Mutating a nanobody against a Pseudomonas acyl-CoA thioesterase

The nanobody covered a mostly helical stretch near the C-terminus of a Pseudomonas acyl-CoA thioesterase, together with a neighboring strand and loop. This surface was charged at one end and mixed hydrophobic and polar side chains along its length. Every structure and outcome described here reflects a computer model's prediction of the interface, and none was measured in a laboratory.

Target sequence: MEFTYRGVVYPAQTDAMGHMTVQYYVAAFDQAFWHFIASLGYHPDWRNSKGEGWADVKYVINYSSELKVGDLFSVRSQVVKVGNSSLVTHHDLLNIEGQICADIEMTSVYFNLTKRESMSLPDAVRINAGSALLKQQ

Starting nanobody: QVQLQESGGGLVQAGGSLRLSCAASGTISSSDLYGWYRQAPGKEREFVATITGESSTKYADSVKGRFTISRDNAKNTVYLQMNSLKPEDTAVYYCAVLLADDGSDIYWGQGTQVTVSS

Predicted structure:
């Protein structure tokens, strides 16, 4: 698994009980996803230069432990499945002790933004994500 | 269901060359990914190379510059050209296919022995 995001819990991100609210867990996972997909060979410029991007289809999130103001956290990511036009990724949000505080399974689809339809994964993403999945065997 | 058949293994002198082939039967698409792995005695199976249907490739550092993966989509066959062979390349070489589907099913061949003597 690759580390793809790091953060700290700010007061504005907490509820009245002083723990990070669920929207900021999701925000951290979304940040991690973009860093991860870039490491797999997607270039953000392709949104403009090619009209190609990603659509989120499904999130499955487990919340295991709270985080409070001032807590440091990190996110690590891995590939779970490589489809023709889809990618399934898994991300763990860890505290400084290395305990999993939350995790997500994301299903994402590669998309022609002009035609508004799914399309085959970019070849760069396919080779990098597929190779990572085969190495885990 | 996919079946994979490796061929081309054997005994070769150090510095020599071999070409491995892997023929796939069953339903294979251009989005599926082929790979080569190897397992030396008493060692874990290690990654060697992968190739997409659009001919993008990736290699283990230990074989870069010496090995070349290629594929013939019309024949559903993938090749591994192994040049400048070293005794540490001695292993059973396995072909694998990763299907581009929701299951990400992986199929393995039975393996072919490559032995490099000094």

Residues are numbered sequentially along each chain, not by an antibody scheme. At the start, the nanobody's CDR2 lay against target D123, I127 and S131, while CDR1 reached target N84 and R126. CDR3 spanned the target's strand at K81 and V82 and its helical L133 and L134, and framework residues Y37 and F47 covered target L134 and K135. Each mutant was built on and compared with the working design, meaning the best design so far.

The first mutant was E54→D + D101→Y. In CDR2, E54 sat close to the like charge of target D123, while D101 in CDR3 only grazed target V82 and G83. Predicted binding was much weaker. The complex could not be modelled reliably, so neither the shorter acid nor the new ring could be singled out as the cause.

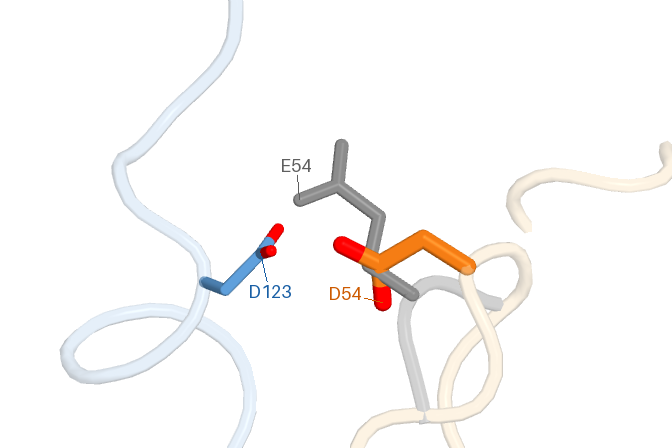
E54→D beside target D123, with the old side chain in gray, the new one in orange and the target in blue. These views use one predicted model apiece and draw its polar contacts as dashes; the text counts only contacts that most of the models share.

Next came S31→D + S56→T. In CDR1, S31 hydrogen-bonded to target N84 and made a backbone hydrogen bond with target R126; in CDR2, S56 bonded to target D123 and rested on I127. Predicted binding was reduced. T56 kept the serine's contacts, but D31 merely brushed target R126, and binder L33 lost its contact with target L134. The missing hydrogen bonds at position 31 were the likelier cause.

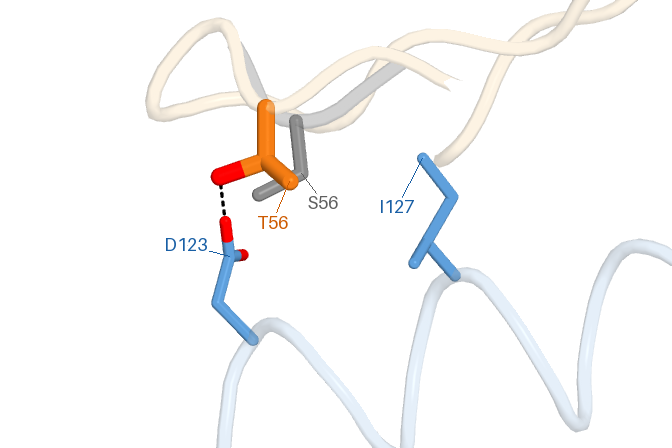
S56→T with target D123 and I127.

S104→I + I106→S exchanged two CDR3 side chains. S104 had lain against target K81 and hydrogen-bonded to the backbone of V82, and I106 had touched target L134 and Q137. The pair was expected to hurt binding greatly. No dependable structure emerged, leaving crowding at 104 and lost hydrophobic contact at 106 as possible explanations.

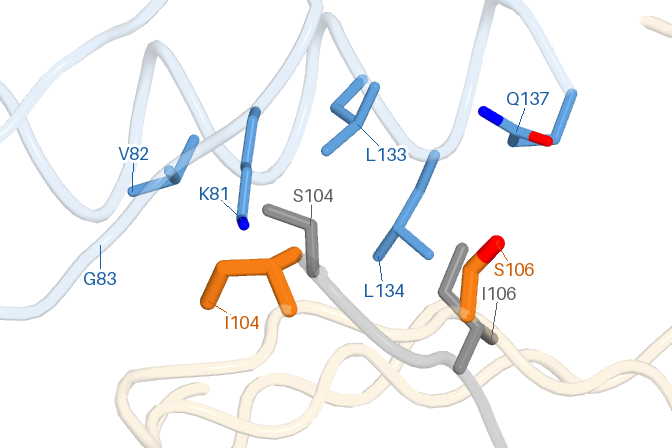
S104→I + I106→S near target K81, V82, L134 and Q137.

L98→I altered a CDR3 leucine that nestled against target G130, L133 and L134. Predicted binding fell sharply. Isoleucine reached the same residues, but binder L33 traded target G130 and L134 for R126, and binder Y37 lost its hydrogen bond to the backbone of target K135. Branching closer to the main chain may have shifted the surrounding interface, even though the side chain's size was the same.

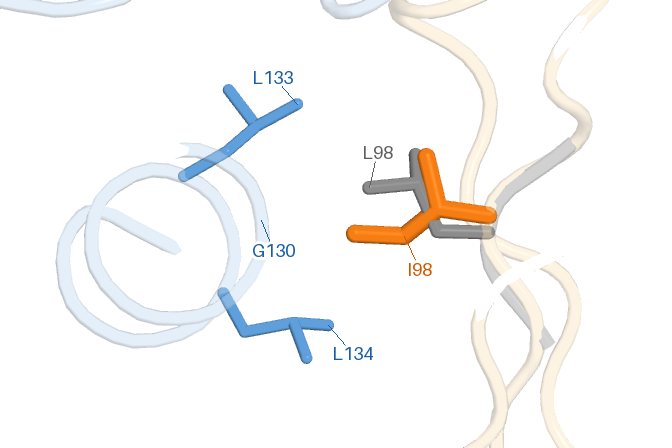
L98→I with target G130, L133 and L134.

In K58→I + A100→Q, the original CDR2 lysine lay along target I127 and hydrogen-bonded to N128, and the CDR3 alanine sat against target G83. The mutant had far weaker predicted binding, and its position on the target was uncertain. Isoleucine cannot supply lysine's side-chain hydrogen bond and glutamine needs more room than alanine, so either might have been responsible.

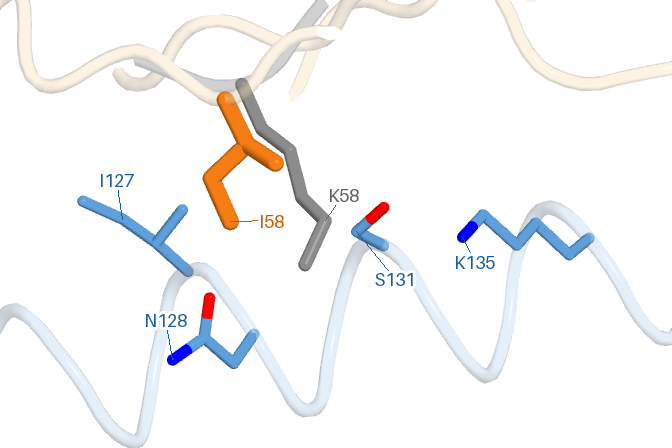
K58→I near target I127, N128, S131 and K135.

T50→L + T57→D changed two CDR2 threonines. T50 touched and hydrogen-bonded to target S131, whereas T57 hardly reached target I127. Predicted binding was essentially unchanged, and the starting nanobody remained the working design. L50 lost the hydrogen bond but contacted both target I127 and S131, and D57 stayed peripheral. The added hydrophobic contact may have offset the losses, which included binder L33's contact with target L134 and binder Y37's with target K135.

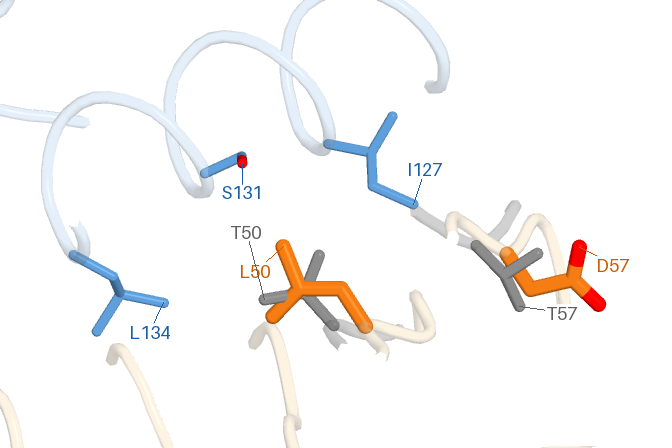
T50→L + T57→D with target I127, S131 and L134.

S104→G removed the side chain that met target K81 and hydrogen-bonded to the backbone of V82. Predicted binding improved, and this mutant became the working design. Glycine itself scarcely touched the strand, but binder D101 gained a backbone-to-backbone hydrogen bond with target N84, and binder I106 reached target L133. In CDR1, S31 lost its bond to target N84, and L33 exchanged target L134 for R126. Glycine's small size and flexibility probably let CDR3 settle differently, outweighing the direct contacts lost.

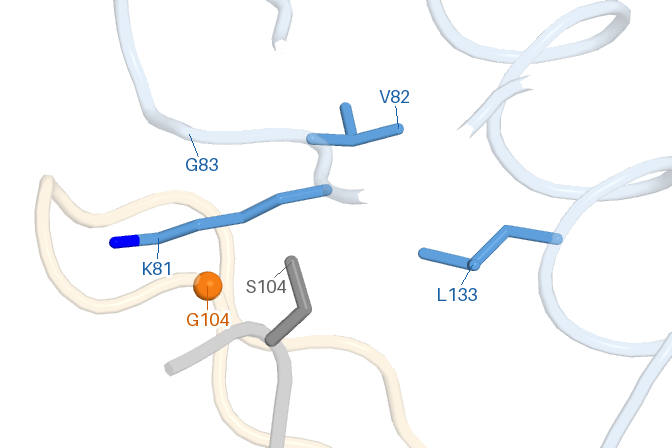
S104→G near target K81, V82, G83 and L133.

L99→F replaced a CDR3 residue that had only marginal contact with target V82. Predicted binding was greatly reduced, and no trustworthy arrangement of the complex was found. The contacts did not explain this, though the leucine may have helped shape the loop.

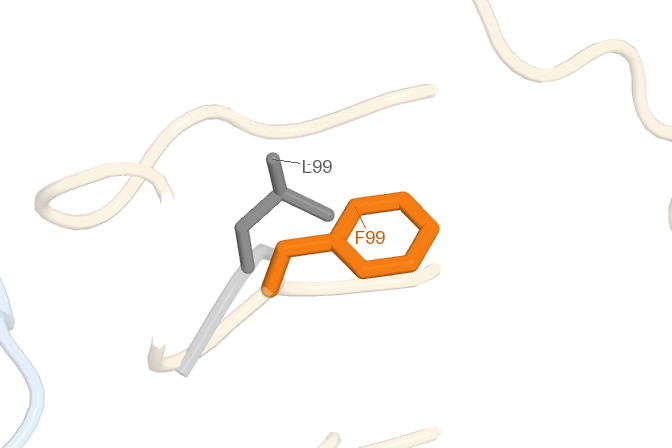
L99→F, with no target residue close enough to be drawn.

S31→I + E54→S followed. By now S31 only skimmed target R126, while E54 pressed against target D123 despite their shared charge. Binding was predicted to be much weaker. I31 found no stable partner, and binder L33, T52 and L98 lost contact with target R126, D123 and G130, respectively. These losses apparently outweighed a new hydrogen bond from S54 to target D123 and a salt bridge from binder D32 to target R126.

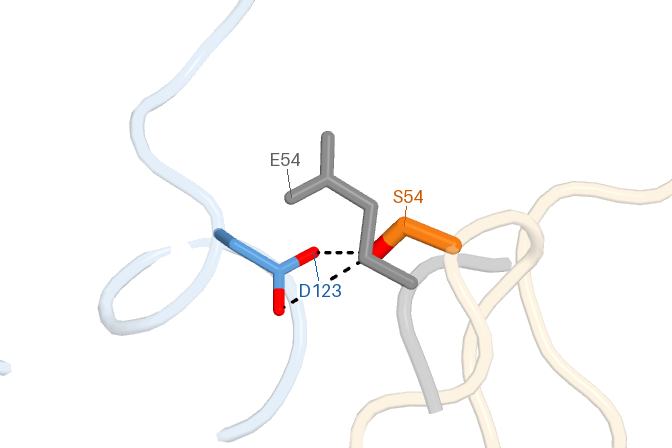
E54→S beside target D123.

A100→M + G104→H enlarged two CDR3 residues. A100 lay at the fringe of target N84 and R126, and G104 at the fringe of target K81 and V82. Together the mutations were expected to hurt binding badly. The nanobody could not be placed with confidence; one possibility was that the loop lacked room for larger side chains there.

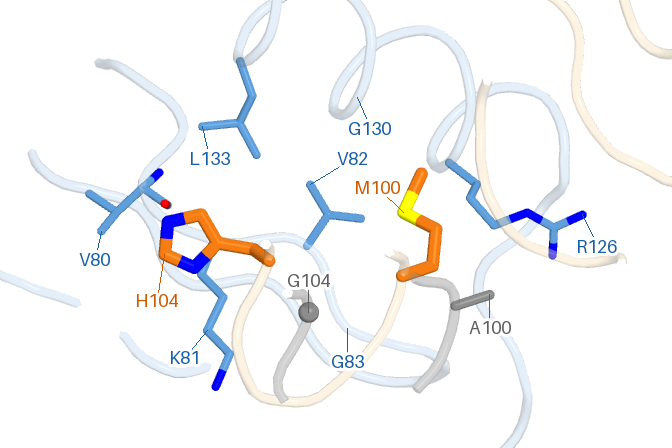
A100→M + G104→H near target K81, V82, G83 and R126.

Before L98→Y + G103→D, L98 contacted target V82, G130, L133 and L134, and G103 just reached target K81. Predicted binding was stronger, and both mutations joined S104→G in the working design. Y98 still lay against target V82, L133 and L134 and added a hydrogen bond to the V82 backbone. Binder S31 regained its bonds with target N84 and R126, although binder L33 loosened and T50 lost its bond to target S131. Since D103 remained peripheral, the likelier contributor was tyrosine, which combines a broad ring with a polar tip, but neither mutation was tried alone.

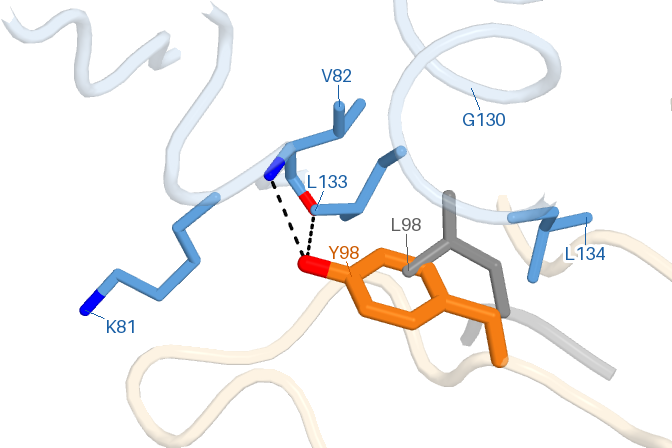
L98→Y with target V82, G130, L133 and L134.

E54→R reversed the charge of the glutamate resting against target D123. Predicted binding dropped steeply. Opposite charges might have suggested a salt bridge, but there was no reliable model of the complex to show one. Arginine's bulk may have fitted poorly, or glutamate may have had a structural role that charge alone did not capture.

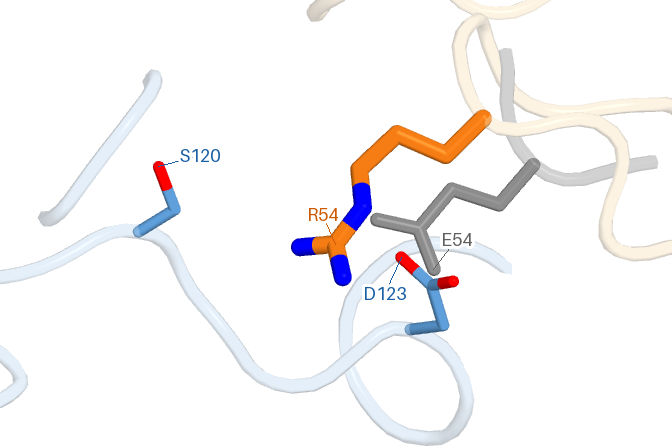
E54→R near target S120 and D123.

S31→N + I106→L changed the serine that bonded with target N84 and R126 and the isoleucine that leaned on target Q137. The pair improved predicted binding and was carried into the working design. N31 kept the serine's interactions, added hydrogen bonds to target S120 and R126, and lay against R126. Binder A100 also gained contact with target N84, while L106 simply stayed on target Q137. The amide's longer reach and ability to both donate and accept hydrogen bonds plausibly explained the gain, though L106 could have contributed.

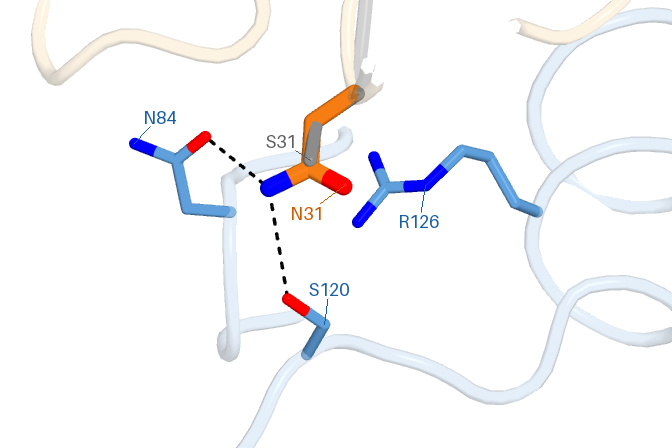
S31→N with target N84, S120 and R126.

In L33→S + G104→F, the CDR1 leucine had only glancing contact with target R126, I127, G130 and L134, as did the glycine with target K81. Predicted binding was far weaker, with no convincing placement of the nanobody. A ring at 104 might have crowded the target's strand, or serine might have left a gap beneath CDR1.

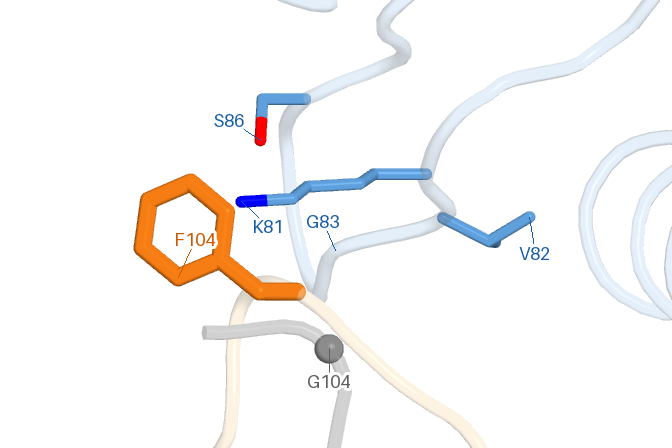
G104→F near target K81, V82, G83 and S86.

Y98→T replaced the tyrosine that touched target V82, L133 and L134 and bonded to the V82 backbone. This was expected to hurt binding severely. Threonine barely reached target V82 and L133, and binder N31 lost some of its interactions with target N84, S120 and R126. The short, branched side chain seemed unable to bridge strand and helix, and as with isoleucine here, the disturbance extended to CDR1.

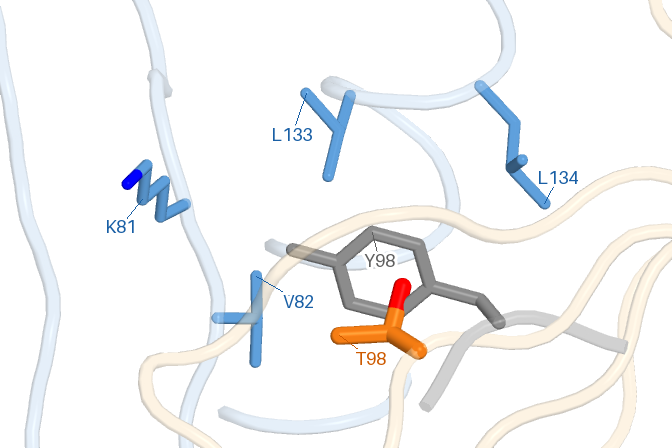
Y98→T with target K81, V82, L133 and L134.

The best design overall carried S31→N + L98→Y + G103→D + S104→G + I106→L. Its predicted binding was much stronger than the starting nanobody's, and its interface was modelled with confidence.

Final nanobody: QVQLQESGGGLVQAGGSLRLSCAASGTISSNDLYGWYRQAPGKEREFVATITGESSTKYADSVKGRFTISRDNAKNTVYLQMNSLKPEDTAVYYCAVYLADDDGDLYWGQGTQVTVSS

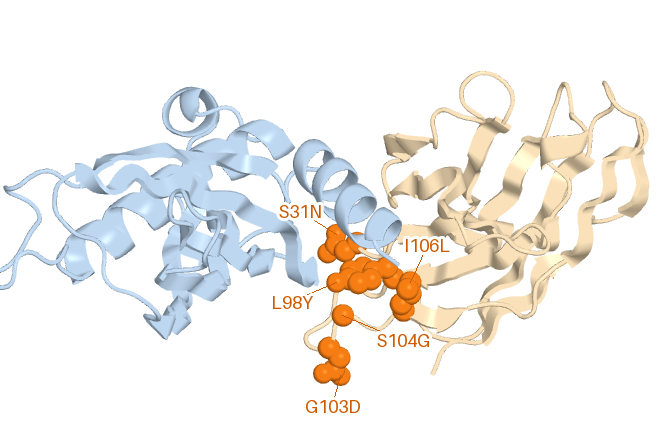
The final complex, with the target in pale blue, the nanobody in pale orange and the mutated side chains as orange spheres.

Against this target, the predictions favored a large side chain at binder position 98 that spanned target V82, L133 and L134, with tyrosine also bonding to the strand's backbone. They favored glycine at 104 and a neutral hydrogen-bonding residue such as asparagine at 31, facing target N84, S120 and R126. In CDR2, the small hydroxyl residues T52 and S56 bonded to target D123, and K58 bonded to target N128, all while covering target I127. The framework aromatics Y37 and F47 covered target L134 and K135, an aliphatic residue at 106 met target Q137, and binder A100 and D102 made backbone hydrogen bonds with target N84 and K81.

The predictions disfavored the beta-branched isoleucine and threonine at binder position 98, phenylalanine at 99 and arginine at 54. Every mutant that replaced E54 fared much worse, despite the neighboring negative charge on the target. Bulky residues at 100 or 104 and aspartate or isoleucine at 31 also looked best avoided, though that evidence came only from paired mutations.